The target was a helix-turn-helix transcriptional regulator from Eubacteriales, possibly a single domain of that protein.

Target sequence: MKYLHRLARNIKSLRAIHALTQEDLSLNTEISLSVLRELEHGRGNPTLSTLERLADGLDVDLSSLLAENCKLHIMDVYLPLFKQLNGFQSLSPENQAAAIQSFSDFIKIVFKTQQH

Starting minibinder sequence: KMEEIKKLIDELAKNPKIKKIKDEREAELDKKIEEVKSKVDADSPDNKLLIEILKEGATMGLGMSLSEIVVENSDDDDEKDDKLAVKLMRVIQQ

Predicted starting complex, target first:
């Protein structure tokens, strides 16, 4: 079933972004670890309730969890962390802008499958 | 924080597949930093700080992407690598 494959990929991607182990996600969603591991392998037959718990625990809409490509706005997630680096606020405004542009370029390099 | 990120990247790169990806992306990031460095006055303290921040940002970006690759490609037998990748992401995010 094509949606089980999408679900497996999206669960793994989303929990990585949220820095969650399988155990963390299992606890947060109250889904058993064995069921979660089956879902991450593209197996199982989750109920709608299980899917809603997953969506809540991964902070996404249910439709995003089942999407072909559940793409987060990577810059929206990571740019604030970059701006928190020691010394960033000490840069001139010109070099703050250059740093942000360069970080955008770095993200394009390291997430090559998301380059357009 | 940066030293711990670099240590965890190196631990992930003990896997040869991850090491290959790390080395390729690190070279591309280094090239991008050198392009910026060539366009600025190297004697300016503001530009020296810029280059240092770019190096740290590249290390962050590398760590984030390797963590996602490891989790995306892990299975139950790779649980140690999955937990290492999550730890790296936590250090990046605090």
């Amino acid at each position: 079933m094509k949606y089980l494959h999408r679900l497996a990929r999206n669960i793994k991607s989303l929990r990585a972004i949220h820095a969650l182990t399988q155990e963390d996600l299992s606890l947060n969603t109250e889904i058993s670890l064995s069921v979660l591991r089956e879902l991450e392998h593209g197996r199982g037959n989750p109920t709608l309730s299980t899917l809603e718990r997953l969506a809540d625990g991964l902070d996404v809409d249910l439709s995003s969890l089942l999407a072909e490509n559940c793409k987060l706005h990577i810059m929206d997630v990571y740019l604030p962390l970059f701006k928190q680096l020691n010394g960033f606020q000490s840069l001139s405004p010109e070099n703050q802008a250059a740093a942000i542009q360069s970080f955008s370029d770095f993200i394009k390099i390291v997430f090559k499958t998301q380059q357009h | 924080k940066m030293e711990e990120i670099k240590k965890l990247i190196d631990e992930l790169a003990k896997n040869p597949k991850i090491k290959k990806i790390k080395d390729e992306r690190e070279a591309e990031l280094d090239k991008k930093i050198e392009e910026v460095k060539s366009k600025v006055d190297a004697d300016s303290p503001d530009n020296k700080l810029l280059i240092e921040i770019l190096k740290e940002g590249a290390t962050m970006g590398l760590g984030m992407s390797l963590s996602e690759i490891v989790v995306e490609n892990s299975d139950d037998d790779d649980e140690k690598d999955d937990k290492l990748a999550v730890k790296l992401m936590r250090v990046i995010q605090q």

All structures and outcomes described here were computed, and none was measured in an experiment.

The binder mutant Arg25Lys/Gly57Gln/Lys83Glu was predicted to diminish binding relative to the starting design, which remained the baseline. Lys25 reproduced the arginine's hydrogen bond to the backbone of target Val110, and Glu83 had no steady partner. Where Gly57 had only grazed the target, Gln57 lay against its Phe82, Phe103 and Phe106 and hydrogen-bonded to the Ala99 backbone. Binder Leu54, however, lost target Ala99. Burying a polar amide among aromatic rings may have cost more than the new contacts returned.

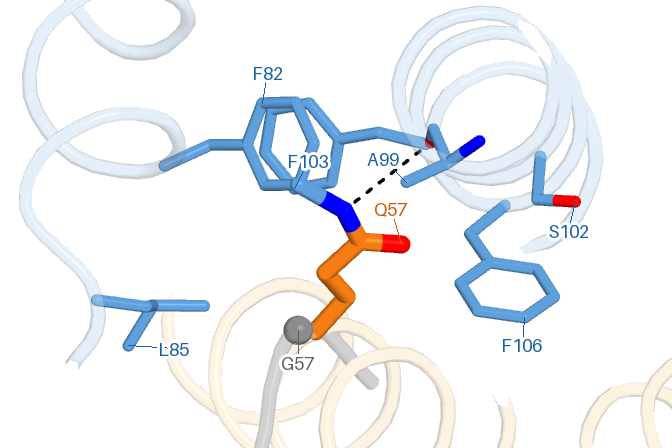
Gly57Gln near target Phe82, Ala99, Phe103 and Phe106, with the old residue in gray, the new one in orange and target residues in blue. Each close-up shows one of several predicted models, with close polar atoms joined by dashes; the text follows the consensus of the predictions, so the two can differ.

With Arg25Lys/Asp82Glu, the modelled interface improved, and this mutant became the baseline. Lys25 again behaved like arginine at target Val110. In binder helix 4, Glu82 kept the aspartate's salt bridge to target Arg15 while also reaching Thr21 and hydrogen-bonding to the Gln22 backbone. The longer acidic side chain was the likelier source of the gain, although it was not tested alone.

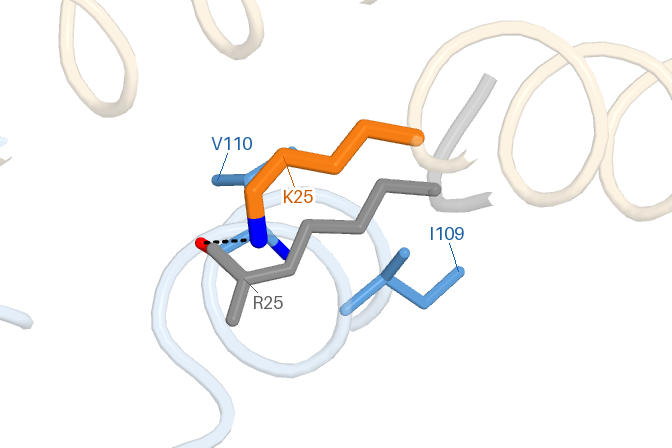
Arg25Lys beside target Ile109 and Val110.

Leu54Tyr/Met60Phe/Leu62Met, all in binder helix 3, was predicted to be very harmful. Leu54 had fitted against target Ala99, Ser102, Phe103 and Phe106, of which tyrosine retained only Ser102. Phe60 added target Phe103 to the methionine's contacts, and position 62 stayed peripheral. The lost hydrophobic contacts at position 54 offered the simplest explanation.

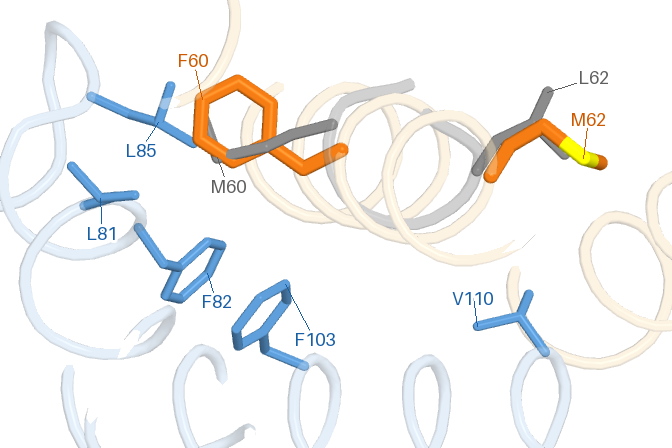
Met60Phe and Leu62Met with target Leu81, Phe82, Leu85, Phe103 and Val110.

Leu50Tyr/Leu54Phe/Arg90Gln caused the modelled interface to deteriorate sharply. Tyr50 gained target Ala98 and a hydrogen bond to Ser102 but left Leu91, while Phe54 gave up target Ala99 and Phe103. Gln90 preserved the hydrogen bond to the backbone of target Ala19 but, being neutral, could not keep the salt bridge to Asp24. Either poorly fitting rings or the missing charge could have been responsible.

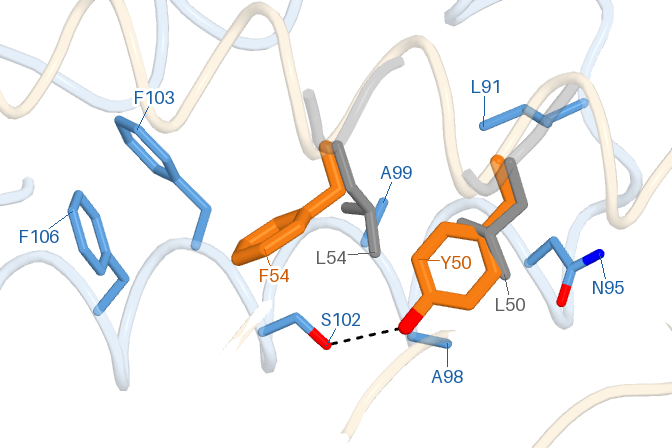
Leu50Tyr and Leu54Phe near target Leu91, Asn95, Ala99, Ser102, Phe103 and Phe106.

Gly61Ala/Ser65Gly/Glu68Val was predicted to be harmless but no better than the baseline, and was not retained. The methyl group of Ala61 turned glancing contacts into firmer ones with target Phe82 and Val110 and also reached Phe106. Val68 added target Ser13 to the glutamate's contacts with Ala16 and Phe111. Gly65 forfeited the serine's hydrogen bond to the backbone of target Val110, so gains and losses may have cancelled.

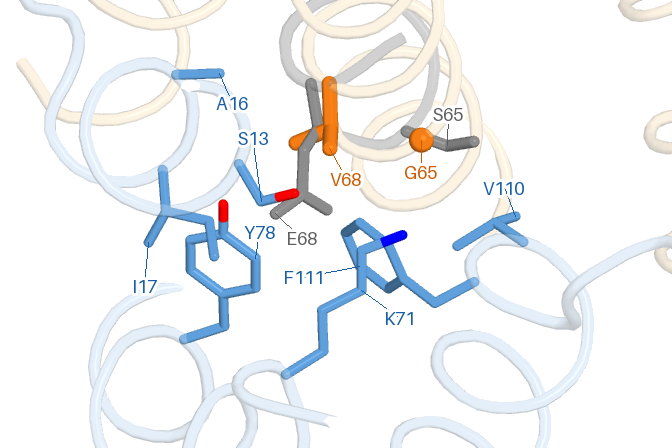
Glu68Val and Ser65Gly near target Ser13, Ala16, Val110 and Phe111.

Leu54Ile/Glu56Phe/Val71Trp was predicted to diminish binding greatly. Ile54 lost target Phe103, as both aromatic replacements had, suggesting that the site suited leucine's particular shape. Phe56 settled against target Leu85, and Trp71 extended from the valine's partners, target Arg15 and Ala16, to Lys12 and Leu20. Meanwhile, the salt bridge from binder Lys32 to target Asp105 disappeared. The bulkier residues may have shifted the binder even as they touched more surface.

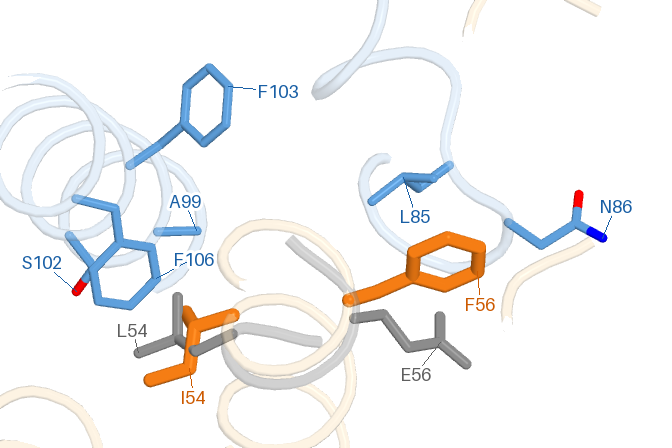
Leu54Ile and Glu56Phe near target Leu85, Ala99, Ser102, Phe103 and Phe106.

For Ile53Val/Met64Phe/Val71Ile, the modelled interface deteriorated. The shorter Val53 exchanged target Leu91 for Phe88. Phe64 kept the methionine's contacts with target Tyr78, Phe82 and Phe111 but not Leu81. Ile71 stayed where valine had been, adding a backbone hydrogen bond to target Arg15. These modest rearrangements did not clearly explain the decline.

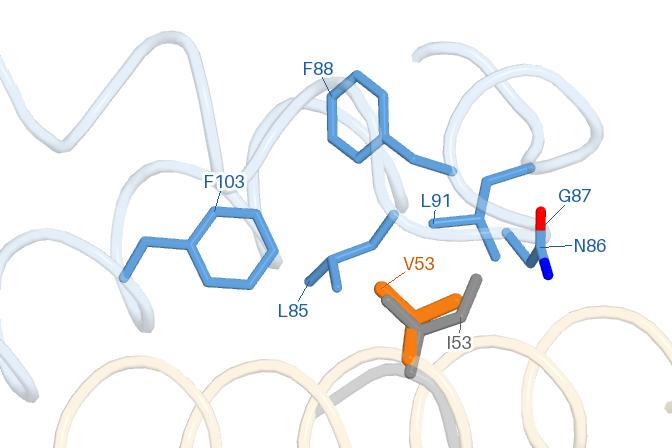
Ile53Val among target Gly87, Phe88, Leu91 and Phe103.

Glu68Val/Gln93Lys left predicted binding essentially unchanged, and the baseline stood. Val68 again added target Ser13 to the contacts with Ala16 and Phe111, and Lys93 maintained the glutamine's hydrogen bond to the backbone of target Ile17. Glu68 had formed no salt bridge, which may explain why its charge appeared dispensable.

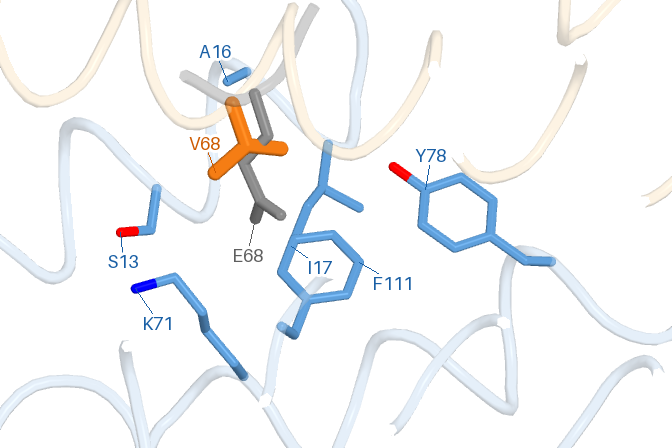
Glu68Val beside target Ser13, Ala16, Ile17 and Phe111.

Asn47Gln/Glu72Asp was predicted to be strongly harmful, despite the conservative chemistry. Lengthening residue 47 broke its hydrogen bond to target Asn95, and neighbouring binder Asp46 lost part of its hold on target Ser92 and Asn95. Shortening residue 72 removed its hydrogen bond to target Ser13, leaving a backbone hydrogen bond to Lys12. The polar contacts at the two ends of binder helix 3 probably depended on exact side-chain length.

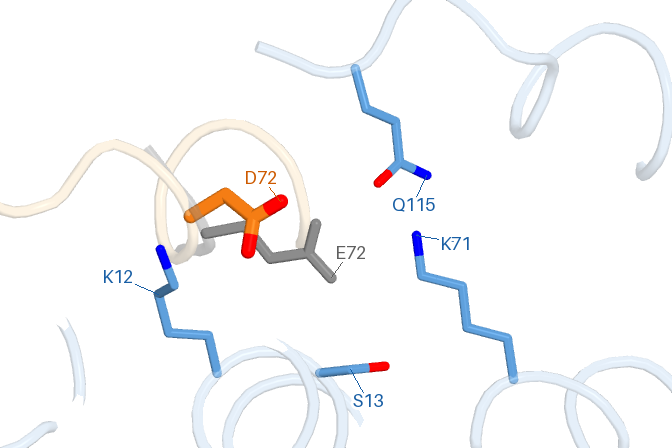
Glu72Asp near target Lys12, Ser13 and Lys71.

The mutant Glu56Asp/Met64Ile/Ser65Gly was predicted to be neutral and was set aside. Residue 56 remained at the margin, near target Leu85. Ile64 held target Tyr78, Phe82 and Phe111 while releasing Leu81, and Gly65 once more lacked the hydrogen bond to target Val110. Phe64 had touched the same target residues in a mutant that fared worse, so contacts alone could not distinguish the two replacements.

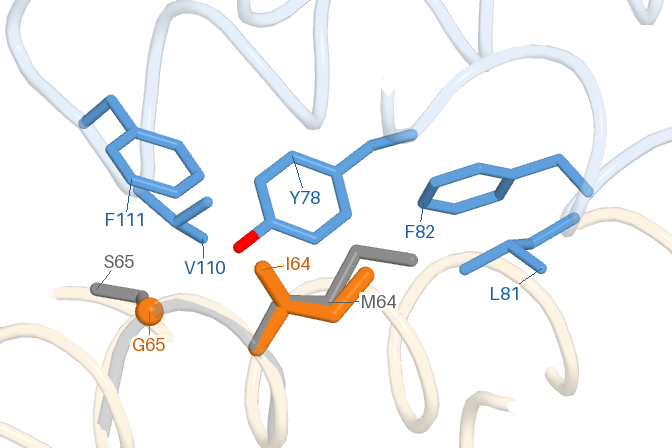
Met64Ile and Ser65Gly with target Tyr78, Leu81, Phe82, Val110 and Phe111.

Glu68Met/Glu82Leu was predicted to diminish binding. Met68 broadened its site to include target Ser13 and Ile17, but Leu82 made no stable contact, abandoning the salt bridge to target Arg15 and the interactions with Thr21 and Gln22. Since a nonpolar residue had already been tolerated at position 68, removal of the acid at position 82 was the more plausible cause.

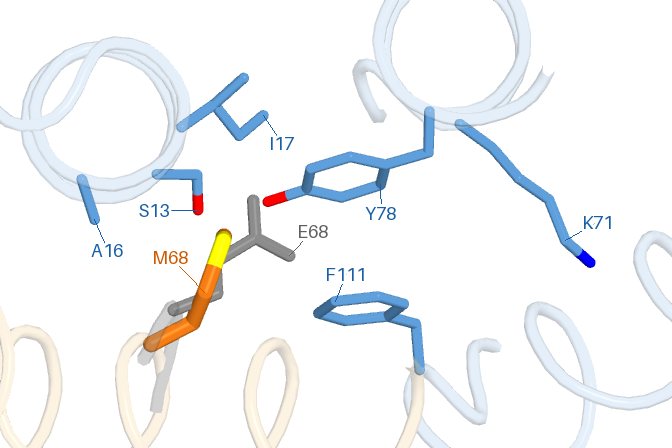
Glu68Met against target Ser13, Ala16, Ile17 and Phe111.

After Val36Gly/Val71Arg, the modelled interface deteriorated markedly. Arg71 hydrogen-bonded to the backbone of target Leu20 but brought a positive charge close to Arg15, against which valine had rested. Gly36 removed a faint contact with target Ser102 and may have destabilized binder helix 2. Charge repulsion could have contributed, though the uncharged tryptophan and isoleucine at position 71 had also appeared in poorer mutants, hinting at a size limit.

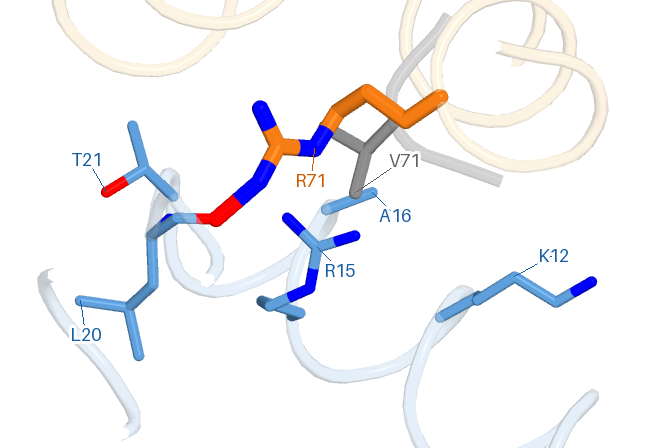
Val71Arg near target Lys12, Arg15, Ala16 and Leu20.

Lys83Thr/Val86Gly was predicted to be harmful. Lys83 had only brushed target Thr21, so little was lost when threonine made no steady contact. Val86 had covered target Ala19, Leu20 and Thr21, whereas glycine scarcely reached Ala19. The mutation probably left this patch uncovered, and glycine may also have loosened binder helix 4.

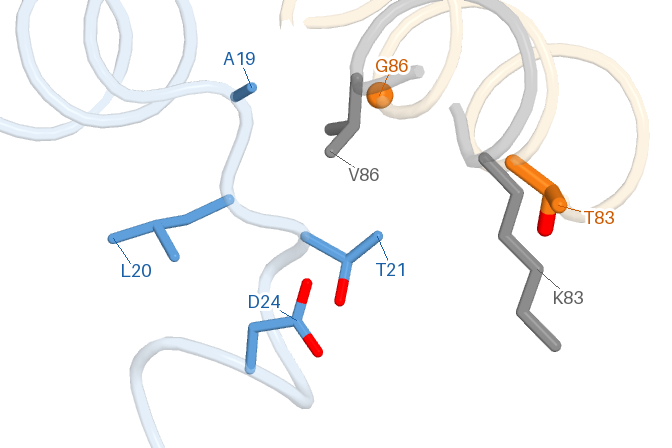
Val86Gly and Lys83Thr near target Ala19, Leu20, Thr21 and Asp24.

Asp76His/Glu82Lys likewise diminished predicted binding. In the binder loop, His76 lost the aspartate's contact with target Arg37. Lys82 lost all of the glutamate's interactions, including the salt bridge to target Arg15, and binder Val86 withdrew from target Ala19 and Leu20. Together with the Leu82 mutant, this suggested that the arginine-bearing region of the target favored acidic partners.

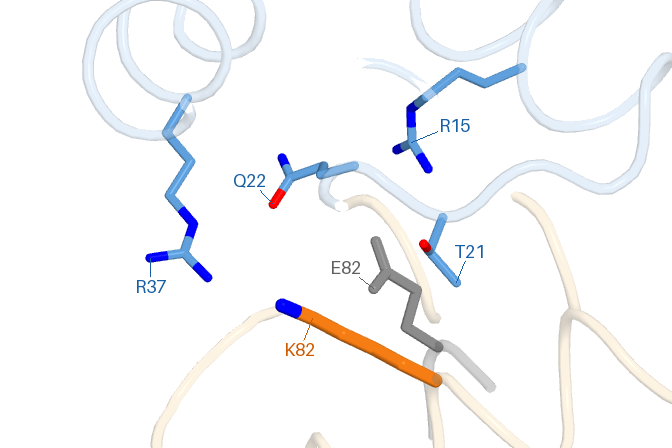
Glu82Lys near target Arg15, Thr21, Gln22 and Arg37.

Leu50Ile/Ile53Met/Gly61Arg was predicted to be severely harmful. The complex could not be modelled reliably, so no new contacts could be assigned. In the baseline, binder Leu50 and Ile53 had between them engaged target Gly87, Leu91, Asn95, Ala99 and Phe103, and Gly61 had faced Phe82 and Val110. A long, charged arginine would be hard to fit into that hydrophobic setting, but this explanation remained conjectural.

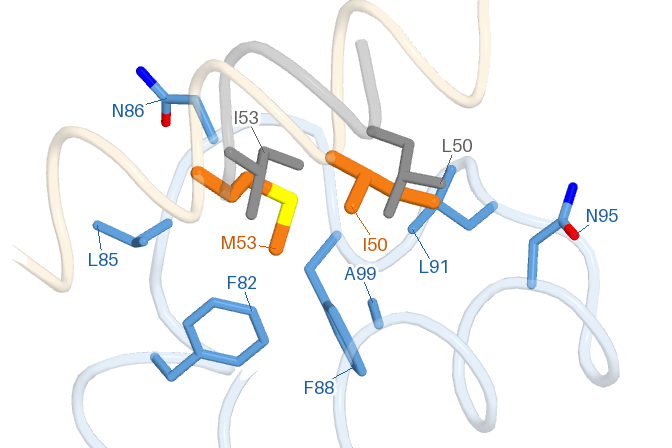
Ile53Met and Leu50Ile with target Phe82, Phe88, Leu91, Asn95 and Ala99.

Lys25Met/Val36Thr/Val86Trp produced a large deterioration in the modelled interface. Met25 still touched target Val110 but could not donate the hydrogen bond that lysine and arginine had made, and the salt bridge from binder Lys32 to target Asp105 was lost. Thr36, like valine, only skimmed target Ser102. Trp86 spread onto target Arg15 and Ala16 while leaving Thr21. With glycine also unsuccessful there, position 86 seemed to suit an intermediate size.

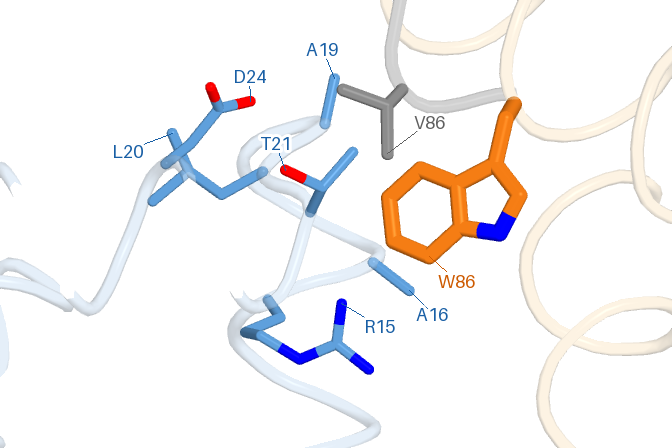
Val86Trp near target Arg15, Ala16, Ala19, Leu20 and Thr21.

Gly61Ala/Met64Ile/Glu68Val was predicted to boost binding and became the new baseline. Ala61 filled space against target Phe106 and Val110. Ile64 traded target Leu81 and Phe82 for Ile74 while keeping Tyr78 and Phe111, and Val68 lay against target Ser13 and Phe111. Each mutation had appeared earlier in a neutral mutant, so none could be credited alone. These compact nonpolar residues, on successive turns of binder helix 3, may have fitted best in combination and with Ser65 preserved.

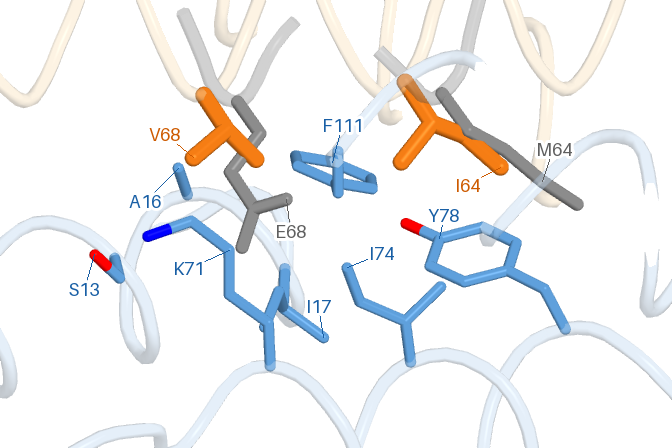
Glu68Val and Met64Ile near target Ser13, Ile74, Tyr78 and Phe111.

Val40Ile/Gln93Lys was predicted to be harmless, with no appreciable gain, and was not adopted. Binder loop residue 40 made no steady target contact in either form. Lys93 still lay against target Tyr78 and Leu81 but lost the glutamine's hydrogen bonds to Tyr78 and the Ile17 backbone. Those bonds, near the binder's C-terminus, apparently contributed little.

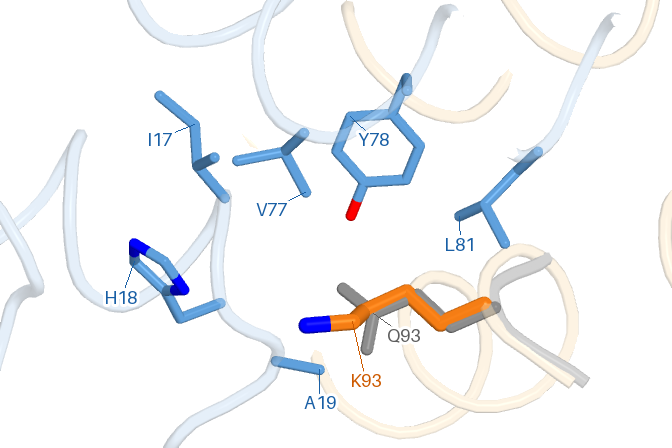
Gln93Lys near target Ile17, Tyr78 and Leu81.

The best design therefore carried Arg25Lys/Gly61Ala/Met64Ile/Glu68Val/Asp82Glu. It was predicted to bind far better than the starting design, and its interface was modelled with confidence.

Final minibinder sequence: KMEEIKKLIDELAKNPKIKKIKDEKEAELDKKIEEVKSKVDADSPDNKLLIEILKEGATMALGISLSVIVVENSDDDDEKDEKLAVKLMRVIQQ

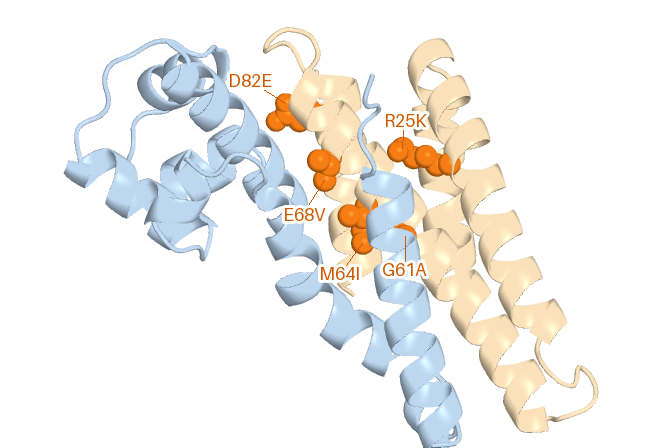
The whole final complex, with the target in pale blue, the binder in pale orange and side chains that differ from the start as orange spheres.

Overall, the predictions favored a closely fitted, largely aliphatic face on binder helix 3, set against the target's Tyr78, Phe82, Leu91, Phe103, Phe106, Val110 and Phe111. That face comprised Leu50, Ile53, Leu54 and Met60, followed by the compact Ala61, Ile64 and Val68. Binder Leu29 and Ile33 extended the cover over target Phe106, although they were never varied. Valine was preferred at binder positions 71 and 86, opposite target Ala16 and Ala19 to Thr21, respectively.

Around this core, the predictions favored polar groups of the appropriate charge and reach. Binder Asp46 and Asn47 met target Asn95, Glu72 met target Ser13, and a basic residue at position 25 donated a hydrogen bond to the backbone of target Val110. Binder Glu82 paired with target Arg15, Asp76 and Glu79 faced target Arg37, and Lys32 and Arg90 paired with target Asp105 and Asp24.

The mutants predicted to bind less well included those that replaced the leucines at binder positions 50 and 54, enlarged residues 71 or 86, stripped Val86 to glycine, placed long polar side chains at 57 or 61, changed the length of residues 47 and 72, or removed the acid at 82. Because mutations were always tested together, these preferences were inferences, best supported where several variants at a position agreed.